Target sequence, a DUF4258 domain-containing protein from Negativicutes: MNIEEYRHIYSVEKLIIKQHAAKRMDERGISVSDVEYTIMHGIIIEDYPDDLPYPSCLVLCAEVNGRPIHIVISSDGELIHLITAYVPDPNKWDDNFSKRRKPL

Starting design, an 88-residue minibinder: MSNISNEELFKKAVDLSLKVEDALEDFLQNGGSPSSITIDENGEPTGFAAAMMEIDDLLEEMKKRGMSKEEIEKVAKIYDRILDKYQQ

In silico complex, binder last:
């Protein structure tokens, strides 16, 4: 599923966040508005089209309220489920936050 | 929801979480999509995203049943460890 398909689903208010994921997001200072912004302005940097039962992906938005945001989302074509949201660690990701750094 | 015992629920949550952790390690080592390594109660394969949501549902059910803090924290620690590895 490409990013435009996710944006279409989202525009009909179909975002689901389960309770433990929501708790972790709150602890990290990431709001639902930050997730929405990431869907609408971000890019897919890792795509998992063969995830079962539904595809999933990792989305990057480089600037969300002063920091980069990663989210993992999945969708059945009717709902978007937020799996996790975090600020990528610059020691673990490249300068663009799009590729994982290899251990030395 | 489920009619399984608290002991069965705890075992299910731990076993699923450990299987998902093993699948994630294979993904990080080999690249590509996480494997469909778990089979749900209906015999259907589940992937990484669905499995993480299932662990979240199991944690919520454990909390609803008033299961011990130690049991809930054990599952939550594995869940969090999975995501910490994913973010690497």
């Amino acid at each position: 599923m490409n990013i435009e398909e996710y944006r279409h689903i989202y525009s009909v208010e179909k975002l689901i966040i389960k309770q433990h994921a929501a708790k972790r997001m709150d602890e990290r200072g990431i709001s639902v508005s930050d997730v929405e912004y990431t869907i609408m302005h971000g890019i897919i940097i890792e795509d998992y089209p063969d995830d079962l039962p539904y595809p999933s992906c990792l989305v990057l938005c480089a600037e969300v309220n002063g920091r980069p945001i990663h989210i993992v989302i999945s969708s059945d074509g009717e709902l978007i489920h937020l799996i996790t949201a975090y600020v990528p660690d610059p020691n673990k990701w490249d300068d663009n936050f799009s590729k994982r750094r290899k251990p030395l | 929801m489920s009619n399984i015992s608290n002991e069965e629920l705890f075992k299910k949550a731990v076993d699923l979480s450990l299987k998902v952790e093993d699948a994630l390690e294979d993904f990080l080592q080999n690249g590509g999509s996480p494997s469909s390594i778990t089979i749900d109660e209906n015999g259907e394969p589940t992937g990484f995203a669905a499995a993480m949501m299932e662990i979240d549902d199991l944690l919520e059910e454990m909390k609803k049943r008033g299961m011990s803090k130690e049991e809930i924290e054990k599952v939550a620690k594995i869940y969090d460890r999975i995501l910490d590895k994913y973010q690497q």

The site on the target had three parts: a basic stretch containing K18, H20 and R24, a strand surface including Y48, V72, H81, I83 and T84, and a loop around L52. Helix 2 of the binder laid A49, M52 and M53 against target I83, with binder D56 and D57 beside target K18. Helix 3 reached target H20, R24 and T84, and binder G47 made a backbone hydrogen bond with the loop.

Both the structures and the effects on binding came from a prediction model, not from measurements.

## Round 1: K19Q

K19Q left the score essentially unchanged. This position in binder helix 1 had no consistent contact with the target as either lysine or glutamine, so its charge probably mattered little to the interface. The starting design stayed as the reference, the best design so far and the base for the next substitution.

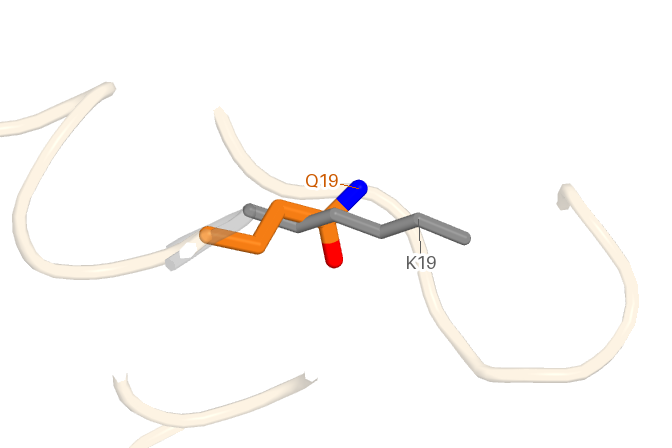
K19Q, with the old side chain in gray and the new in orange; target residues, blue in other close-ups, are too distant to appear. Each close-up shows one of several predicted models, with close polar atoms joined by dashes; the text goes by what most predictions agree on, which may be fewer bonds.

## Round 2: M53L

M53L was predicted to stabilize the complex. Leucine at this helix 2 position rested against target K18, H81 and I83, just as methionine had. It is similarly hydrophobic but less flexible, so it may have filled the same space at a lower conformational cost.

Elsewhere, binder S35 and the F48 backbone picked up contacts with target D51, and binder Y79 reached target R24. M53L became part of the reference.

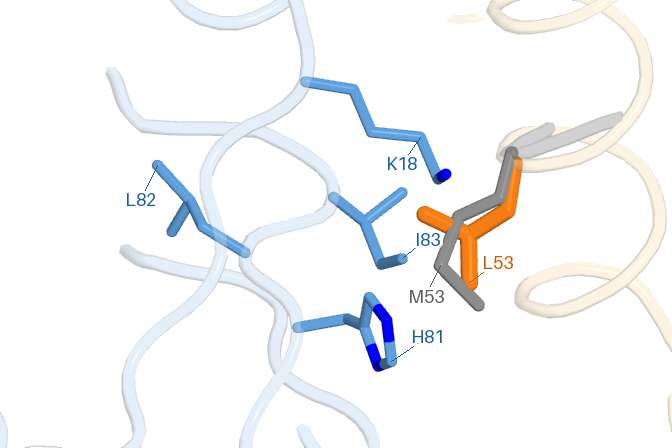
M53L beside target K18, H81, L82 and I83.

## Round 3: A49N+K63Y+Y86V+Q88W

With A49N+K63Y+Y86V+Q88W, the design was far less likely to bind, by the model. In the reference, binder A49 sat against target I83, and binder Y86 hydrogen-bonded to target Y48 and touched V72. Binder K63 and Q88 were peripheral.

The variant could not be placed reliably on the target. A polar amide beside I83 or a shorter side chain at 86 could have hurt, but neither was isolated here. The set was dropped.

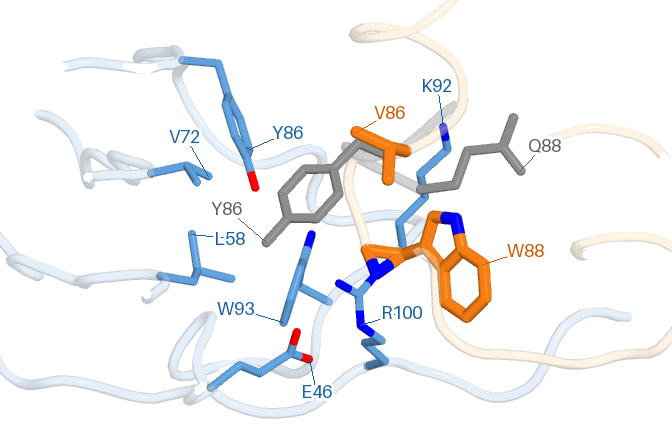
Q88W and Y86V, with target residues including V72, Y86, W93 and R100.

## Round 4: L53N

L53N was far inferior by the score and was not kept. Leucine had covered target K18, H81 and I83, whereas asparagine gave no dependable binding geometry. The two side chains are similar in size, which points to polarity: an amide here would presumably shed water without finding good hydrogen-bond partners.

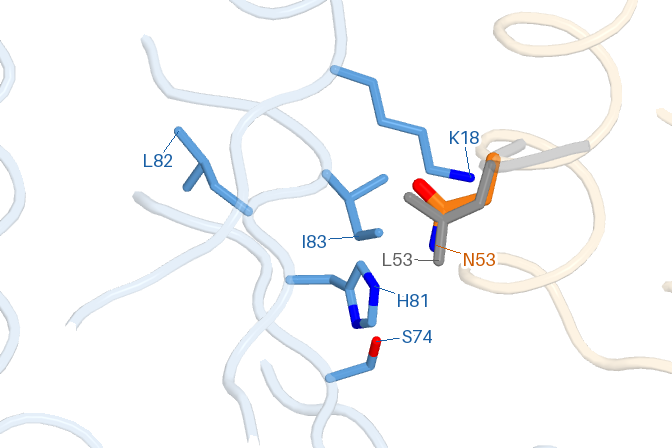
L53N near target K18, S74, H81 and I83.

## Round 5: G47T

The model predicted that G47T would destabilize the complex. Glycine, in binder strand 2, had paired backbone to backbone with target L52, and the threonine variant's position was uncertain. A beta-branched side chain may have crowded that close approach or disfavored the backbone shape it needed. Glycine stayed.

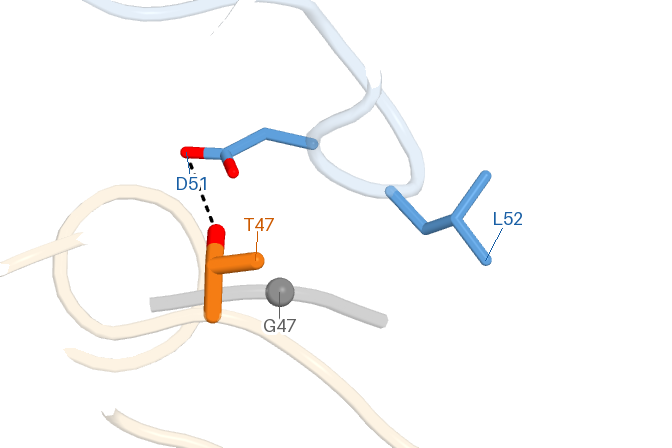
G47T next to target D51 and L52.

## Round 6: A50K+E60D+Y79L+Q87R

By the score, A50K+E60D+Y79L+Q87R was much inferior to the reference. Binder Y79 had lain against target H20 and R24, and binder Q87 against target Y86, while binder A50 and E60 only grazed the surface.

No trustworthy arrangement emerged. Losing the aromatic ring and adding positive charge near a basic site were both plausible costs, though they could not be separated. None of the four was carried forward.

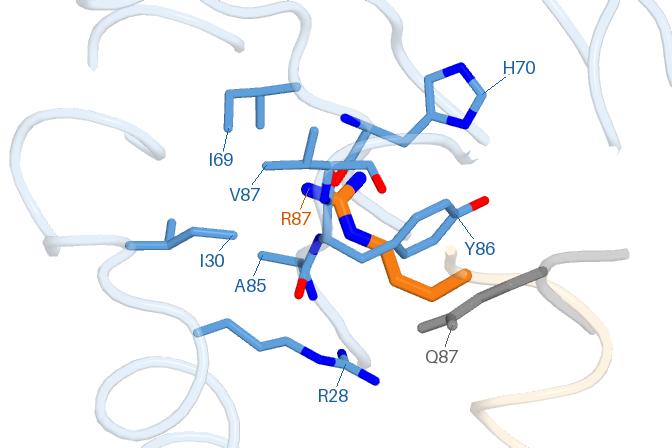
Q87R laid onto the reference pose, near target R28, H70, Y86 and V87.

## Round 7: S35A+T46N+A50S+Q87R

S35A+T46N+A50S+Q87R was predicted to destabilize the complex severely. Binder S35 had hydrogen-bonded to the backbone of target D50, binder T46 and A50 had brushed target L52 and P53, and binder Q87 had contacted target Y86.

Alanine lacks the hydroxyl for that S35 bond, and Q87R again added positive charge. With four changes and no reliable model of the complex, the cause remained open. The reference was retained.

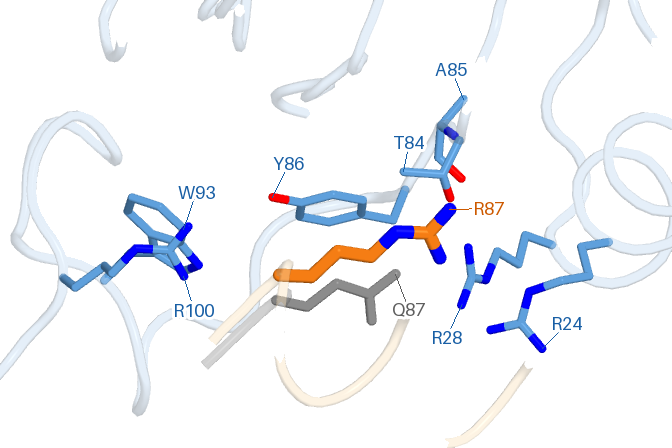
Q87R superimposed on the reference pose, among target R24, R28, Y86, W93 and R100.

## Round 8: F48Y

F48Y made binding less likely, by the model, and was discarded. Phenylalanine, at the start of binder helix 2, had used its backbone to hydrogen-bond to target D51. Tyrosine made only glancing contact with target D51, V72 and I83.

Binder D56 also lost a bond to the target Q19 backbone, and binder Y79 lost contact with target R24. The extra hydroxyl may have shifted how the helices sat.

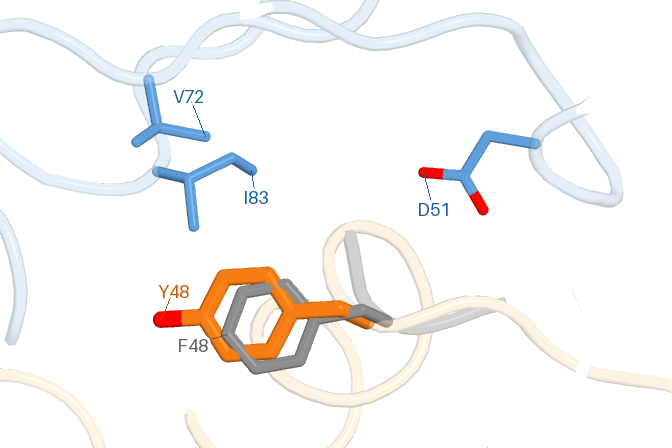
F48Y with target D51, V72 and I83.

## Round 9: Y86L

Y86L was neither superior nor inferior by the score, so the reference stood. The tyrosine, in binder helix 3, had touched target V72 and formed hydrogen bonds with Y48 and R100. Leucine instead rested on target T84 and bonded through its backbone to target Y86.

Binder Q87 gained a bond to the target V87 backbone, while binder S35 and Y79 lost some packing. These gains and losses apparently balanced.

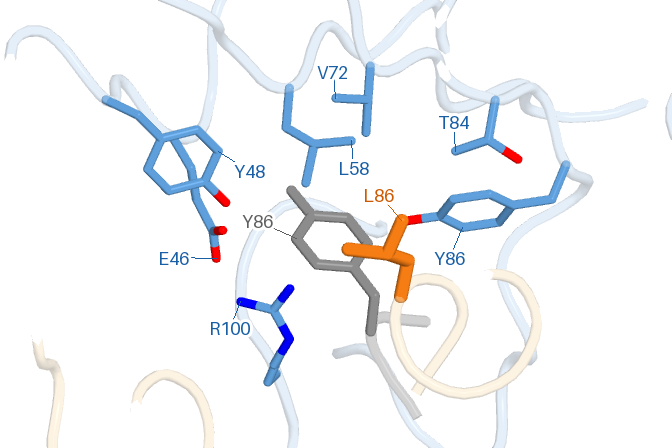
Y86L among target Y48, V72, T84, Y86 and R100.

## Round 10: K63R+D80N+L83Y+Y86H

A large destabilization was predicted for K63R+D80N+L83Y+Y86H. Binder D80 had formed a salt bridge with target R24 and a hydrogen bond with H20, and binder L83 had leaned on target R24 and T84. Binder Y86 also lay in the interface, with K63 at its edge.

The model found no convincing placement. Neutralizing D80 was a reasonable suspect, as was the extra bulk at 83, but neither could be singled out. The set was rejected.

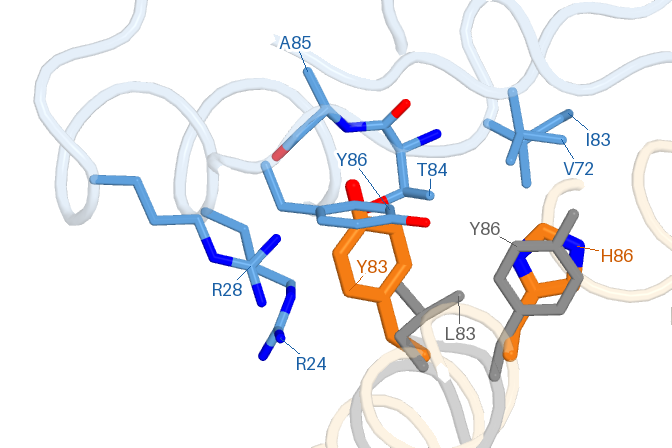
Y86H and L83Y overlaid on the reference pose, near target R24, R28, V72 and T84.

## Round 11: G47Q

G47Q left the design far less likely to bind, by the model. Glycine's backbone pairing with target L52 again gave way to an uncertain complex. Glutamine is not beta-branched, so this result and the threonine one together suggested that the position needed glycine's small size or backbone freedom. The reference kept G47.

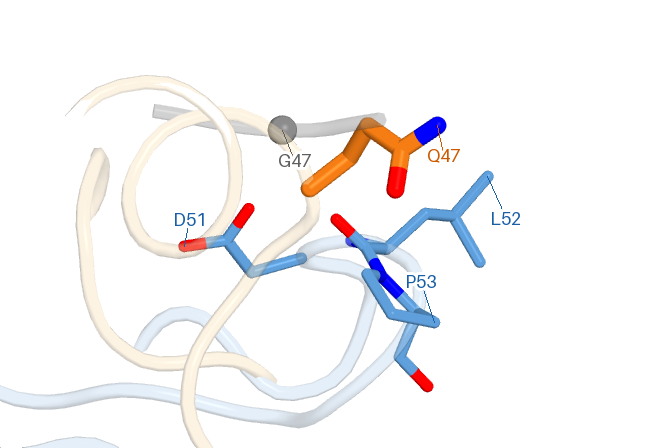
G47Q laid onto the reference pose beside target D51, L52 and P53.

## Round 12: L53D

L53D was predicted to destabilize the complex greatly, and leucine was retained. No well-defined interface replaced its packing against target K18, H81 and I83. Aspartate might seem a natural partner for K18, but a lysine also offers a long hydrocarbon stem. As with asparagine, the likely problem was a polar group in a spot suited to nonpolar packing.

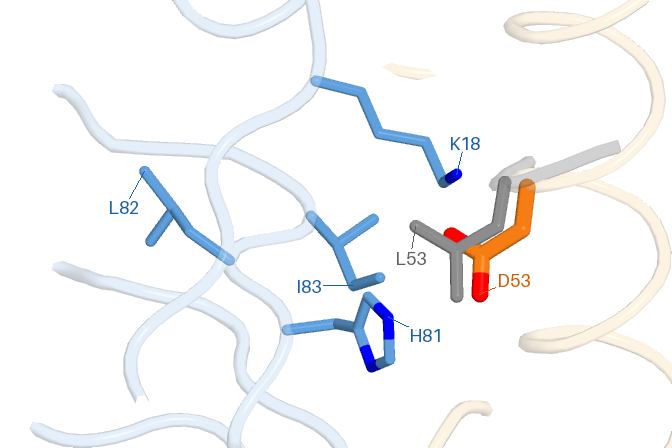
L53D superimposed on the reference pose, with target K18, H81, L82 and I83.

## Round 13: L83D

L83D was far superior by the score. Leucine, in binder helix 3, had simply rested against target R24 and T84. Aspartate formed salt bridges with target R24 and R28 and a hydrogen bond with T84. A carboxylate complements two arginines and a hydroxyl, which probably explained the gain.

Binder Y86 also gained packing against target Y86, although binder F48, Y86 and Q87 lost hydrogen bonds. The same leucine-to-aspartate change thus had opposite effects at 53 and 83. The new reference carried M53L+L83D.

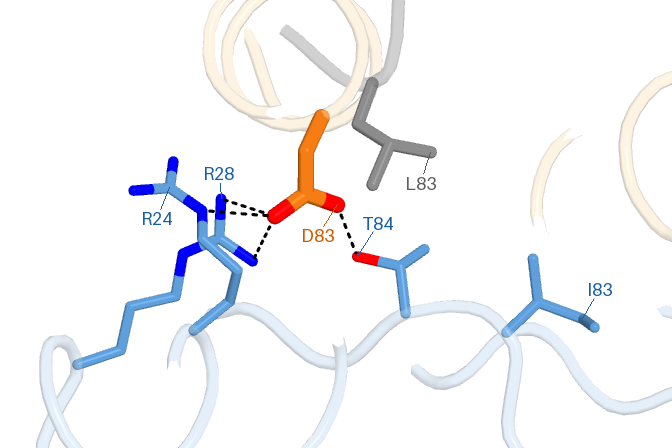
L83D facing target R24, R28, I83 and T84.

## Round 14: Y86L

On the new reference, Y86L was about as likely to bind as before, by the model. Tyrosine had contacted target V72, T84 and Y86, while leucine kept T84 and made a backbone hydrogen bond to target Y86.

Binder S35, F48 and A49 gained contacts with the target loop, and binder A50 lost its packing against P53. The aromatic ring again seemed dispensable, but with no advantage to leucine, tyrosine stayed.

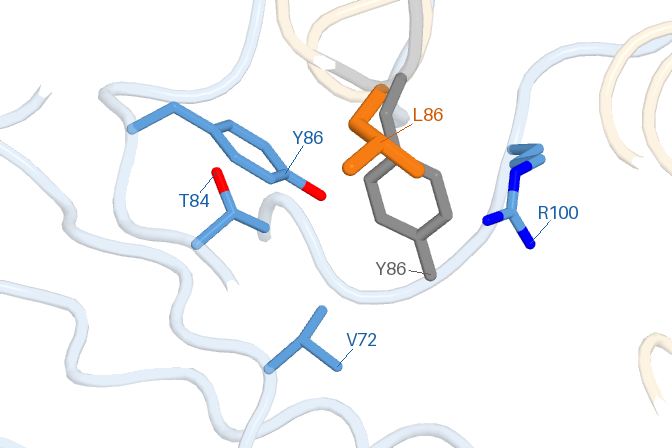
Y86L beside target V72, T84, Y86 and R100.

## Round 15: P45F+A76H+Y79H+Y86E

P45F+A76H+Y79H+Y86E came out far inferior by the score and was set aside. Binder P45 had lain against target L52, binder Y79 against target H20, and binder Y86 across the strand surface. Binder A76 had only skimmed H20.

The variant had no credible docked structure. Disturbing several packing contacts at once may have been responsible, but no single substitution could be blamed.

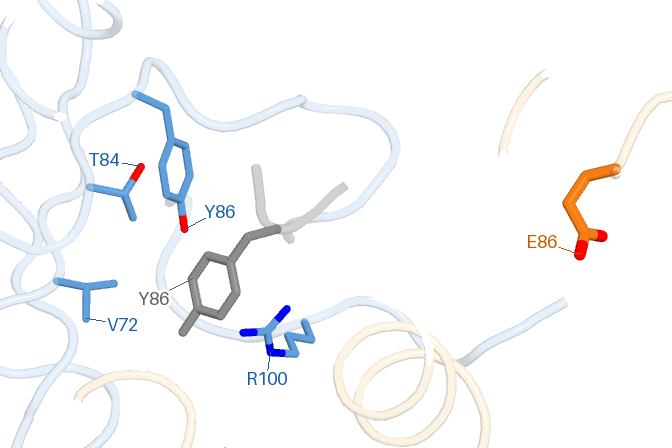
Y86E overlaid on the reference pose, near target V72, T84, Y86 and R100.

## Round 16: I39V+E41L+T46I+A50S

Together, I39V+E41L+T46I+A50S were predicted to stabilize the complex. Binder A50 had touched target P53, and serine instead hydrogen-bonded to the backbone of target L52. Binder position 46 remained in light contact with that loop, while 39 and 41, in strand 1, made no lasting target contact before or after. Binder S35 gained packing against target Y48.

The serine bond was an appealing explanation, but A50S was never tested alone and had also appeared in the unfavorable round 7. All four substitutions entered the reference.

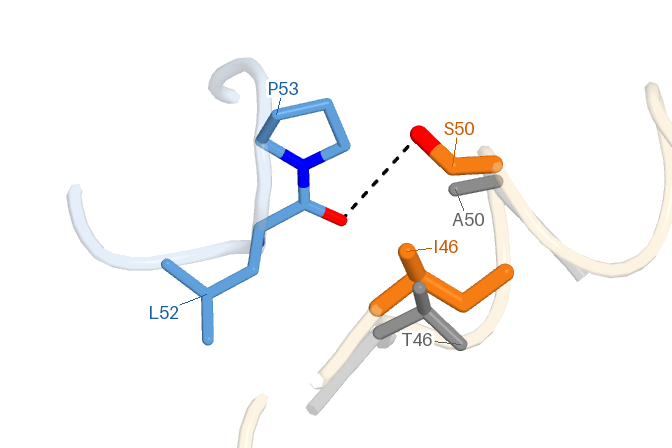
A50S and T46I alongside target L52 and P53.

## Round 17: E60N

Predicted stability hardly moved with E60N. Glutamate, in binder helix 2, had scarcely reached target Q19, and asparagine sat more closely against it. Neither the charge nor the closer contact seemed to count for much at this edge of the site, and E60 was kept.

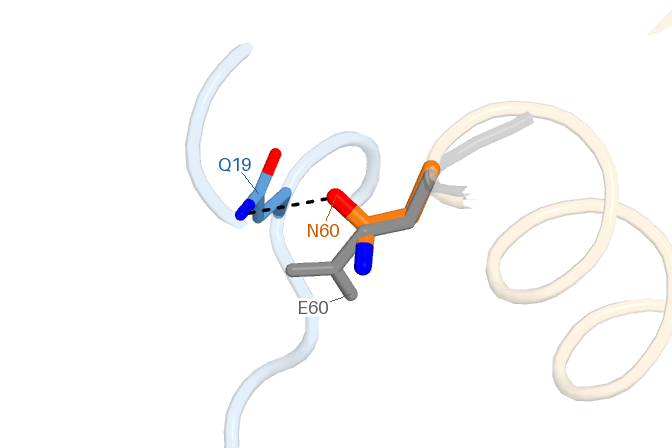
E60N next to target Q19.

## Round 18: D83L

D83L made the design less likely to bind, by the model. Restoring leucine traded the salt bridges to target R24 and R28 and the hydrogen bond to T84 for plain packing against R24 and T84.

Binder S33 and Q87 gained hydrogen bonds to target Y48 and R28, respectively, and binder P34 moved its contact from target Y48 to R100. These changes evidently did not compensate, supporting the charge-pairing interpretation of round 13. D83 stayed.

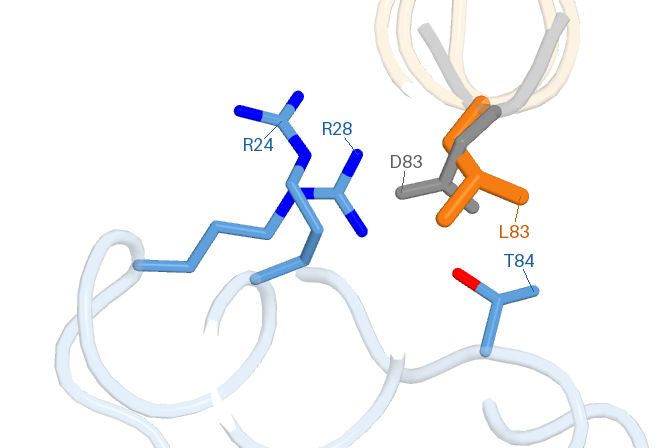
D83L with target R24, R28 and T84.

## What the predictions favored

The best design came from round 16 and carried I39V+E41L+T46I+A50S+M53L+L83D. It was far superior to the start by the score, with a confidently predicted interface.

Final sequence: MSNISNEELFKKAVDLSLKVEDALEDFLQNGGSPSSITVDLNGEPIGFASAMLEIDDLLEEMKKRGMSKEEIEKVAKIYDRIDDKYQQ

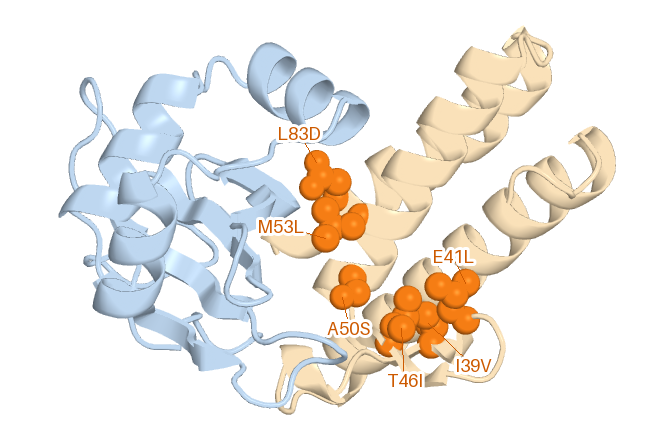
The whole final complex, with the target in pale blue, the binder in pale orange and side chains that differ from the start as orange spheres.

The predictions favored acidic side chains facing the target's basic stretch. The clearest evidence was binder D83, paired with target R24 and R28. In the final model, binder D80 and D84 joined that network, D57 paired with target K18, and D56 bonded to the backbone of target Q19, H20 and A21, though none of these four was varied alone.

Against target I83, the model preferred nonpolar packing, with leucine the best residue tried at binder 53, alongside A49 and M52. At the target's L52 loop, it favored glycine at binder 47 and phenylalanine over tyrosine at 48, and it accepted serine at 50 as part of a group. Binder positions 19, 60 and 86 tolerated glutamine, asparagine and leucine, respectively.

The changes to avoid, by these predictions, were a polar or charged residue at binder 53, a side chain at 47, and a hydrophobic residue in place of the aspartate at 83.